The target was a DUF2442 domain-containing protein from Pelomicrobium, or possibly a single domain of it.

Its sequence was: MDPLLCQVAEVRAEANYVLWLRFENGVEGRVHLGPLVGKGKFRAWLDEDAFQEVSIDPHGNMLSWESGIELDADVLYYDLINKAKLAVH

The starting design, a 90-residue helical minibinder, was: SEELEEIYRVILDAIATAEFKRRFIKFMAKNPDASEKELFKAFKKIYVKILAGDDDEEVEEEEEAEFSEEEEKLFREAFELLLEILKARQ

This is the structural model for those sequences.
Amino acid sequence: MDPLLCQVAEVRAEANYVLWLRFENGVEGRVHLGPLVGKGKFRAWLDEDAFQEVSIDPHGNMLSWESGIELDADVLYYDLINKAKLAVH
Amino acid sequence: SEELEEIYRVILDAIATAEFKRRFIKFMAKNPDASEKELFKAFKKIYVKILAGDDDEEVEEEEEAEFSEEEEKLFREAFELLLEILKARQ
Repeated sequence: MDPLLCQVAEVRAEANYVLWLRFENGVEGRVHLGPLVGKGKFRAWLDEDAFQEVSIDPHGNMLSWESGIELDADVLYYDLINKAKLAVH
Repeated sequence: SEELEEIYRVILDAIATAEFKRRFIKFMAKNPDASEKELFKAFKKIYVKILAGDDDEEVEEEEEAEFSEEEEKLFREAFELLLEILKARQ
């Protein structure tokens, strides 16, 4: 049974506003952030180089950008787990 | 459907933001006696404001976004997830 919470271990920004993520329990996958680009504070990502500068902040299992945008990896972990469950037929 | 899965993914991405979490936690702190119904309404209002880029952090009862019945189910699922995550982090 997959835990509800798992610490993000690695992040890699890819083209087209995609993040590849790996978690400490081995769960990995891609989340697509393109739908957020241009909305509110995500206007910072209209500069594609700004999106590429993502890092892991171990305080609170967060992903952060120099622009000040932060994402909670707990929610992203659930998204990856949910996709894995939907893909298993 | 694929359309509903994309909508759900957008909801999850939005509530993943630290700004969403900060506003939702602030709402709970200001409204310690809020019912689950009131929390769910605030959750949806914060979502709309985050996507619009609205810096107004006040959640007012008279401002409600209209969502389809299918969208409401997706918001409910995401809302319950967020509550479980917040509880697990206590």

The target's site centred on a strand running from Glu70 to Asp72. Next came a helix bearing Asp74, Val75, Tyr78 and Asp79, with Leu4 and Leu5 on a nearby loop. Another patch offered Pro35, Leu36, Lys39, Lys41 and Phe42. Binder Ala16 and Ala18 made backbone hydrogen bonds to the strand, while the binder's first and fourth helices covered much of the surrounding surface.

All structures and outcomes here came from computer prediction, with nothing measured at the bench. Each candidate was made by changing binder residues in the incumbent, the best design so far, and was then compared with it.

## Candidate 1: positions 5, 85 and 89

The first changes were Glu5 to Asn, Ile85 to Phe and Arg89 to Gln. Glu5 had no lasting partner, Ile85 lay against target Leu5, Asp74 and Val75, and Arg89 touched Leu5 and formed a salt bridge with Asp74.

The candidate ranked lower. Asn5 reached target Leu86, Phe85 exchanged target Leu5 for Tyr78, and Gln89 hydrogen-bonded to target Asp72. Losing the salt bridge and some cover over Leu5 may have hurt.

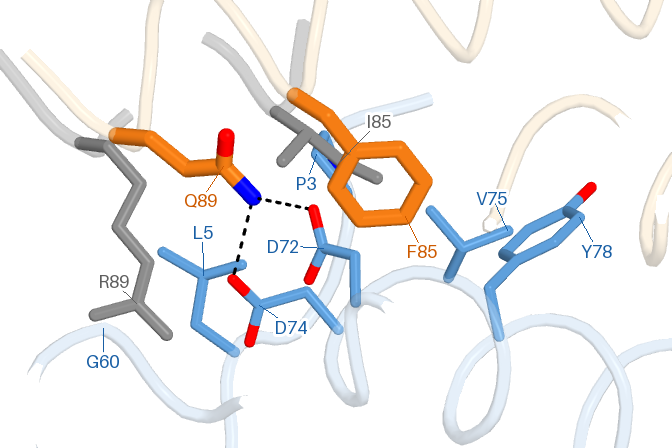
Ile85 to Phe and Arg89 to Gln near target Leu5, Asp72, Asp74 and Tyr78, with old side chains gray, new ones orange and target residues blue. In every panel, a dashed line is a polar contact in that particular model; the text counts only contacts that most of the models share.

## Candidate 2: positions 85, 88 and 89

Next came Ile85 to Tyr, Ala88 to Phe and Arg89 to Lys, all replacing fourth-helix residues that rested on target Leu5.

The predicted loss was large. Tyr85 hydrogen-bonded to target Asp72, Phe88 met target Leu4, and Lys89 kept the salt bridge, but none retained Leu5. The aromatic rings were perhaps too bulky for the helix to settle well.

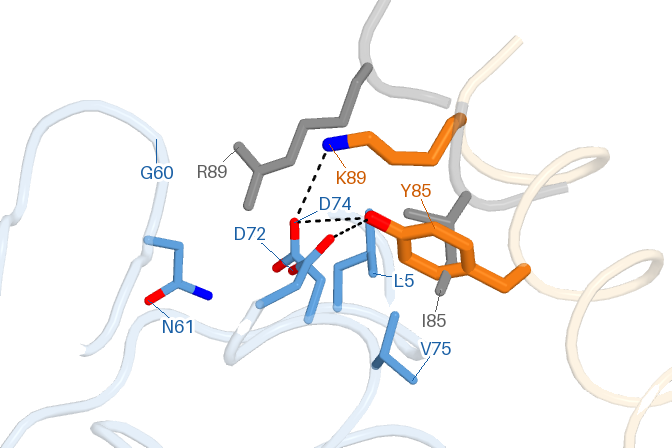
Ile85 to Tyr and Arg89 to Lys, beside target Leu5, Asp72, Asp74 and Val75.

## Candidate 3: positions 16 and 88

Ala16 to Lys was paired with Ala88 to Val. Ala16 had bonded to the backbone of target Asp72 and nestled against Val75, while Ala88 touched target Leu5.

This ranked far lower, and the binder could not be placed reliably. A long, charged lysine probably lacked room beside the strand, although the valine may have contributed.

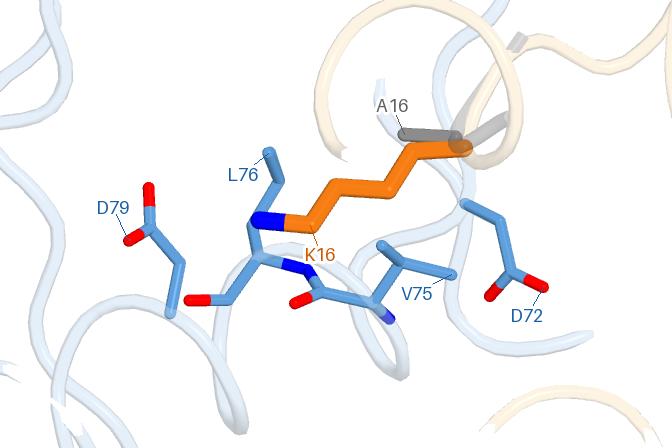
Ala16 to Lys, overlaid on the earlier pose, with target Asp72, Val75, Leu76 and Asp79.

## Candidate 4: positions 9 and 12

The first helix received Arg9 to Lys and Leu12 to Trp. Arg9 had only brushed target Asp79 and Lys83, and Leu12 leaned on that same aspartate.

The ranking hardly moved. Lys9 grazed target Pro35, and Trp12 spread across target Val75, Tyr78 and Asp79. Covering more surface was apparently not enough for a predicted gain.

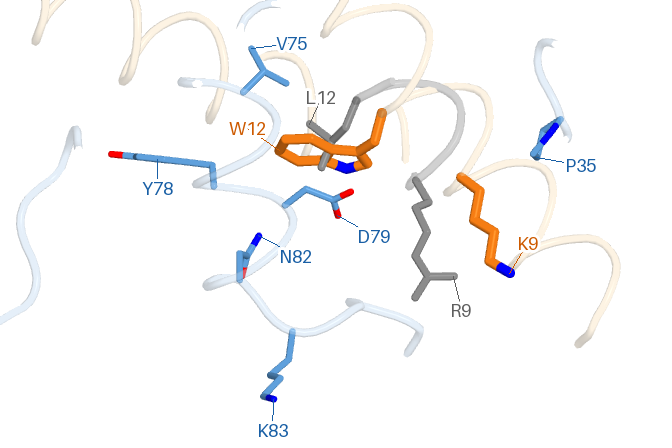
Leu12 to Trp and Arg9 to Lys, with target Pro35, Val75, Tyr78 and Asp79.

## Candidate 5: positions 14 and 89

Ala14 to Ile enlarged a residue that scarcely reached target Leu36, and Arg89 to Met replaced the partner of target Leu5 and Asp74.

The modelled interaction got weaker. Ile14 now sat against Leu36, but Met89 only skimmed the arginine's former partners. Methionine cannot form a salt bridge, which may have outweighed the added packing.

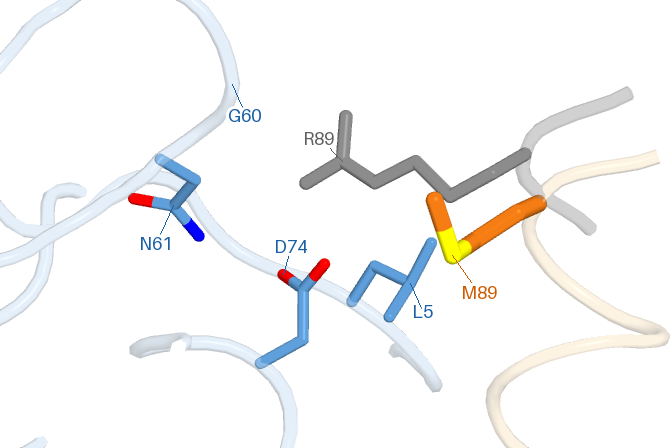
Arg89 to Met, near target Leu5 and Asp74.

## Candidate 6: positions 10 and 19

Here the changes were Val10 to Ala and Glu19 to Arg. Val10 had covered target Pro35, and Glu19 formed a salt bridge with target Lys41.

A large predicted loss followed, leaving no trustworthy arrangement to inspect. Arginine would be expected to repel Lys41, and alanine to cover less of Pro35, so either could have been responsible.

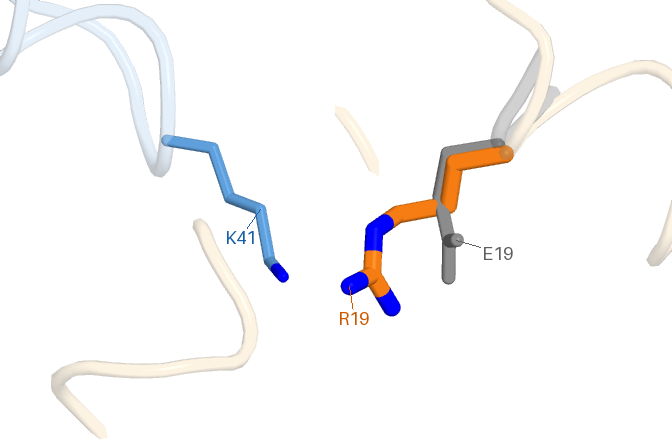
Glu19 to Arg, with target Lys41.

## Candidate 7: positions 5 and 89

This candidate combined Glu5 to Tyr, at a position without a steady partner, and Arg89 to Tyr, at the contact with target Leu5 and Asp74.

It ranked about level with the incumbent. Tyr5 brushed target Lys83, while Tyr89 kept Leu5 and hydrogen-bonded to target Asp72 and Asp74. Those neutral bonds seemed able to stand in for the salt bridge.

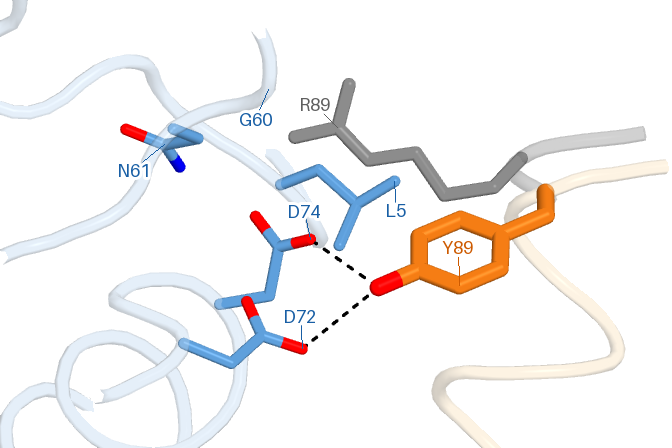
Arg89 to Tyr, among target Leu5, Asp72 and Asp74.

## Candidate 8: positions 77 and 84

Glu77 to Met and Glu84 to Arg removed acids from the fourth helix. Glu77 had no consistent contact, and Glu84 just reached target Leu4.

The modelled interaction was essentially unchanged. Met77 grazed target Leu86, and Arg84 lay more fully against Leu4. Both positions were probably peripheral enough to tolerate a different charge.

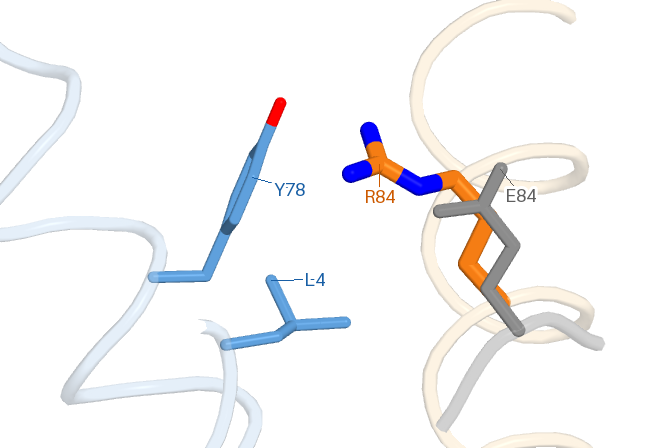
Glu84 to Arg, with target Leu4 and Tyr78.

## Candidate 9: positions 10, 18 and 89

Val10 to Ala returned, with Ala18 to Tyr and Arg89 to Asn. On the target, the old residues had engaged Pro35, Glu70, and Leu5 with Asp74, respectively.

The candidate ranked much lower and had no dependable docked structure. Tyrosine might have disturbed the backbone pairing at Glu70, though Ala10 was also suspect, having now featured in two large predicted losses.

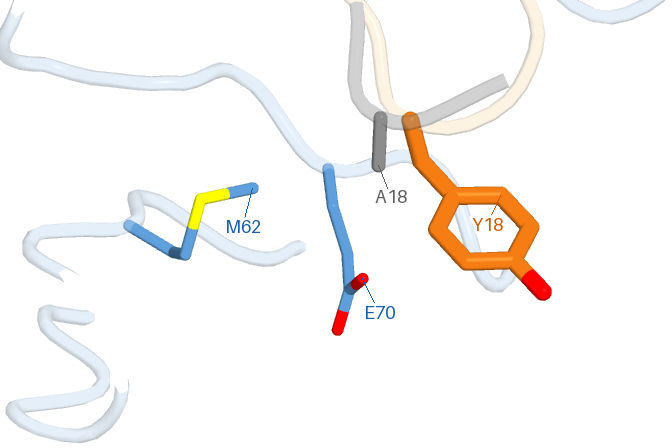
Ala18 to Tyr, overlaid on the earlier pose, with target Met62 and Glu70.

## Candidate 10: positions 12 and 81

Leu12 to Phe and Leu81 to Ile altered the residues resting on target Asp79 and Tyr78, respectively.

The modelled interaction got stronger, and both changes passed into the new incumbent. Phe12 added target Val75, Ile81 kept Tyr78, and binder Asp55 gained a salt bridge with target Lys41. A better fit against the target helix was plausible, but neither change was tested alone.

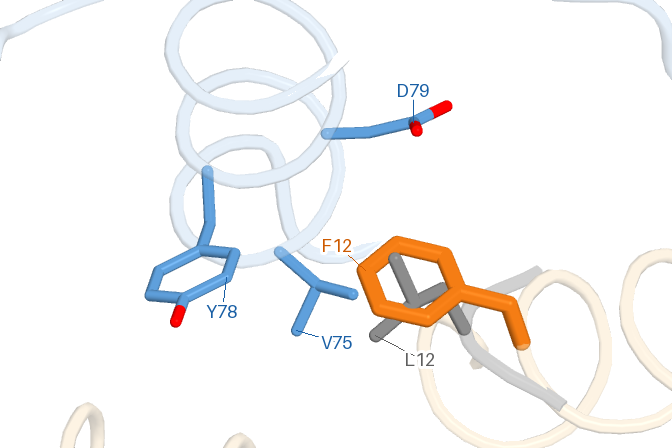
Leu12 to Phe, beside target Val75, Tyr78 and Asp79.

## Candidate 11: positions 21 and 88

Then came Lys21 to Arg and Ala88 to Gly. Lys21 had paired with the charge of target Asp72, and Ala88 now sat against target Leu4 and Leu5.

The result was a large predicted loss. Arg21 bridged target Asp72 and Asp74, but Gly88 hardly met the leucines, and binder Arg9 lost the incumbent's salt bridge to target Asp79. Glycine removes a methyl group and tends to loosen helices, which could have outweighed the added bridge.

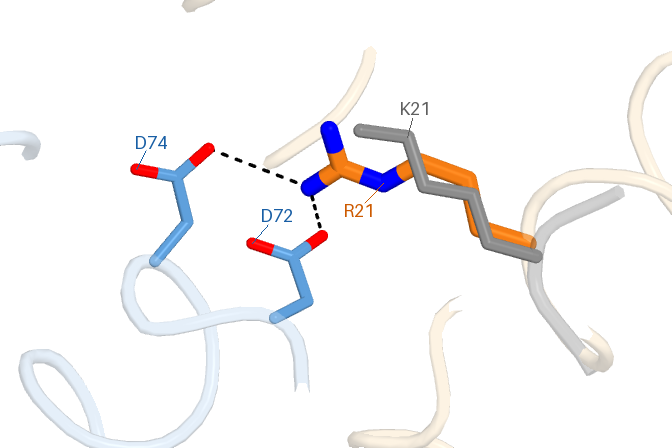
Lys21 to Arg, with target Asp72 and Asp74.

## Candidate 12: positions 9 and 12

Arg9 to Asn and Phe12 to Val shortened two neighbours of target Asp79, which also touched target Pro35 and Val75, respectively.

There was no clear predicted gain or loss. Asn9 hydrogen-bonded to target Lys83, Val12 kept only Asp79, and binder Tyr8 gained a hydrogen bond to that aspartate. Either such rearrangements compensated, or the ring at position 12 mattered little.

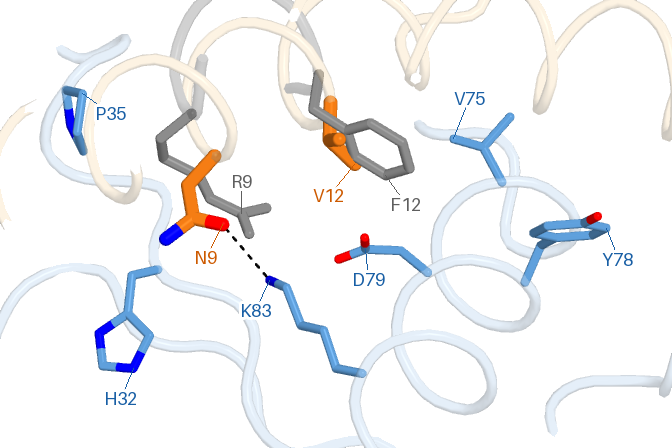
Arg9 to Asn and Phe12 to Val, with target Pro35, Val75, Asp79 and Lys83.

## Candidate 13: positions 4 and 88

The binder changes were Leu4 to Tyr, at a position with no stable contact, and Ala88 to Glu, facing the target's own Leu4 and Leu5.

This candidate ranked lower. Tyr4 found no partner, and Glu88 still touched both leucines, but binder Phe12 and Ile85 lost target Val75 and Tyr78, respectively. A carboxylate likely suited the oily leucine patch poorly.

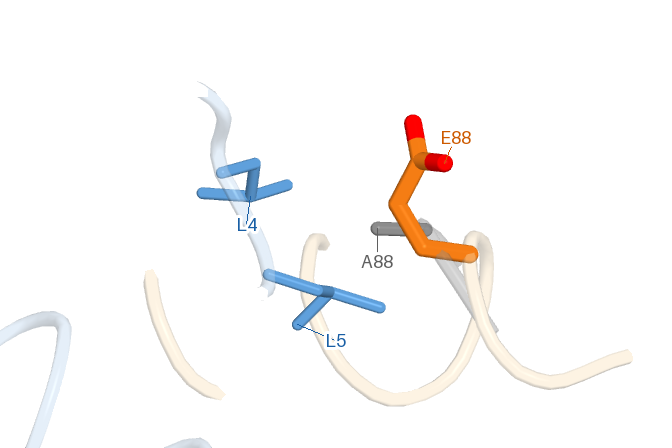
Ala88 to Glu, beside target Leu4 and Leu5.

## Candidate 14: positions 10, 51 and 89

Val10 to Met, Leu51 to Ile and Arg89 to Gln came together. Val10 had touched target Pro35 and Lys39, Leu51 met target Lys39 and the Gly40 backbone, and Arg89 held target Leu5 and Asp74.

The candidate ranked higher and became the incumbent, carrying all three forward. Met10 and Ile51 preserved their contacts, while Gln89 kept Leu5 and hydrogen-bonded to target Asp72 and Asp74. The same glutamine had lacked Leu5 and Asp74 in candidate 1, so any benefit from it probably depended on its neighbours.

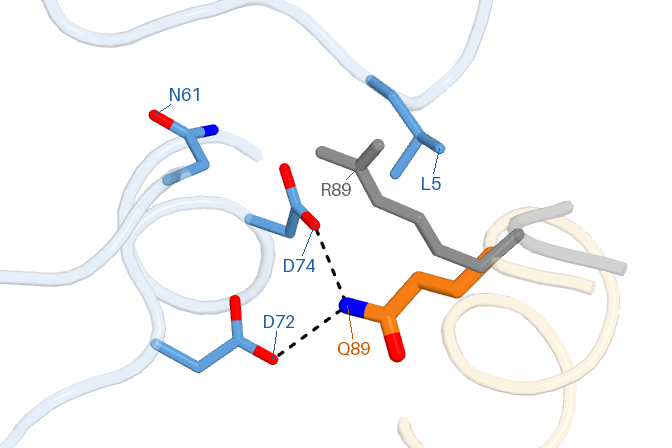
Arg89 to Gln, among target Leu5, Asp72 and Asp74.

## Candidate 15: positions 9, 17 and 89

The next set was Arg9 to Thr, Thr17 to Ser and Gln89 to Arg. Arg9 now only grazed target Pro35, Thr17 lay against target Phe42 and Leu71, and Gln89 bonded to target Asp72 and Asp74.

The modelled interaction weakened. Thr9 met target His32 and Pro35, and Arg89 recovered its salt bridge without holding Asp72. Ser17 made only faint contact, suggesting that threonine's methyl group had been useful, though that change was not isolated.

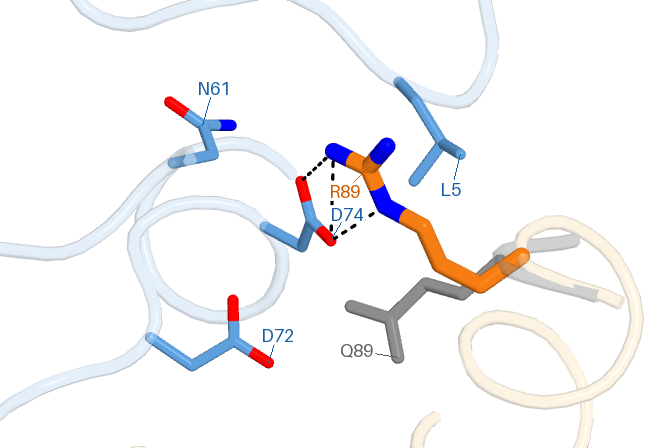
Gln89 to Arg, with target Leu5, Asp72 and Asp74.

## Candidate 16: positions 85 and 89

Ile85 to Val trimmed a side chain lying on target Asp74, Val75 and Tyr78, while Gln89 to Arg again replaced the partner of target Asp72 and Asp74.

A predicted loss resulted. Val85 kept the same neighbours, and Arg89 bridged to Asp74 but gave up Asp72. Looser packing or the missing hydrogen bond could explain it.

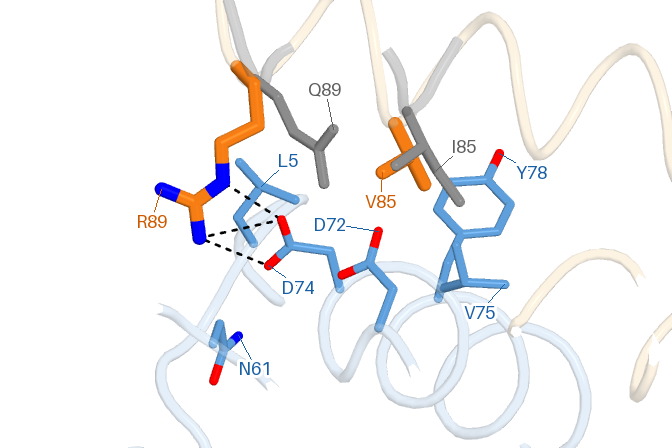
Ile85 to Val and Gln89 to Arg, near target Asp72, Asp74, Val75 and Tyr78.

## Candidate 17: positions 21 and 51

Lys21 to Gln neutralised the partner of target Asp72, and Ile51 to Met changed the residue against target Lys39 and Gly40.

The design ranked lower and docked differently. Gln21 hydrogen-bonded to the target backbone at Glu70 and Asp72, while Met51 had no lasting contact. Losing either anchor might have let the binder shift.

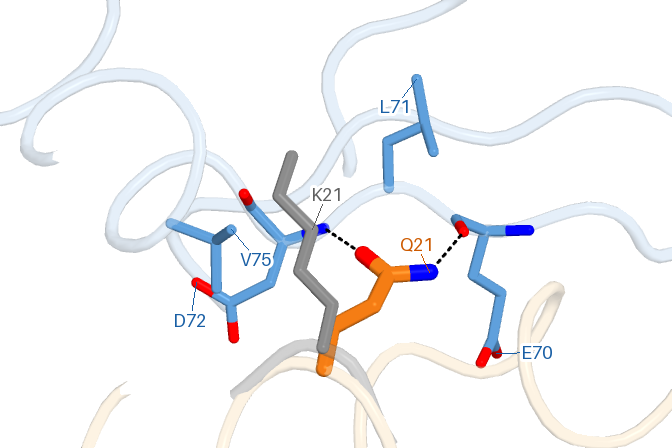
Lys21 to Gln, with the old binder overlaid on the new pose, near target Glu70, Leu71 and Asp72.

## Candidate 18: positions 21 and 84

Lys21 to Gln was now paired with Glu84 to Ala. The old residues had contacted target Asp72 and Leu4, respectively.

Again the modelled interaction got weaker and the binder moved. Gln21 made the same backbone bonds, and Ala84 no longer held Leu4. The repeated shift pointed to the lost Lys21 salt bridge, without proving it responsible.

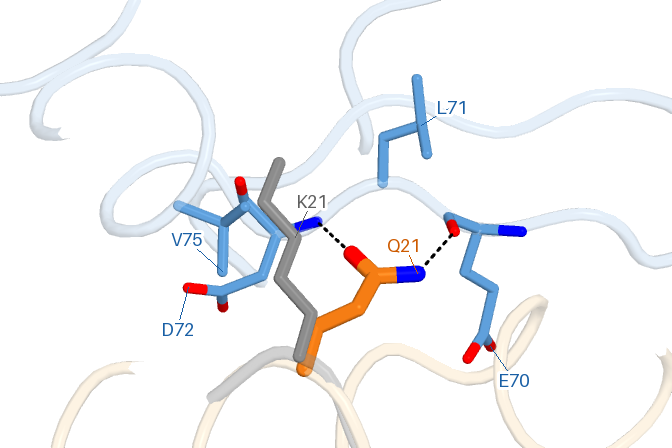
Lys21 to Gln beside target Glu70, Leu71, Asp72 and Val75, with the old binder superimposed on the new pose.

## The overall best design

Candidate 14 finished on top, ranking far higher than the start, with a confidently predicted interface. It carried Val10 to Met, Leu12 to Phe, Leu51 to Ile, Leu81 to Ile and Arg89 to Gln.

Its sequence was: SEELEEIYRMIFDAIATAEFKRRFIKFMAKNPDASEKELFKAFKKIYVKIIAGDDDEEVEEEEEAEFSEEEEKLFREAFEILLEILKAQQ

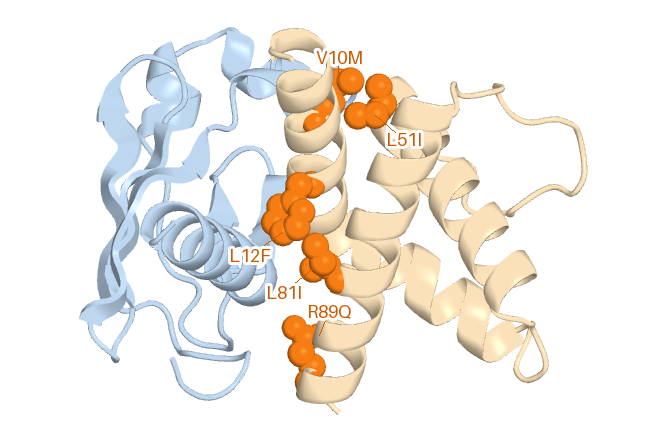
The final complex, with the target pale blue, the binder pale orange and side chains that differ from the start as orange spheres.

Because changes always came in groups, the lessons for single positions remained inferences. At the target strand, the predictions favored small residues at binder positions 16 and 18, allowing backbone pairing, with Thr17 against target Phe42 and Leu71. They also favored complementary charges nearby: Glu19 for target Lys41, and Lys21 for target Asp72.

Around that centre, the preferred side chains were hydrophobic: Met10 and Ile51 near target Lys39, Ile81 and Ile85 on the target helix, and a compact Ala88 against target Leu4 and Leu5. Position 12 tolerated several hydrophobic sizes. Position 89 did best with glutamine, which could cover target Leu5 while hydrogen-bonding to Asp72 and Asp74.

The predictions disfavored designs with bulk at 16 or 18, alanine at 10, a reversed charge at 19 or a neutralised one at 21, aromatic rings at 85, or glycine, charge or extra bulk at 88.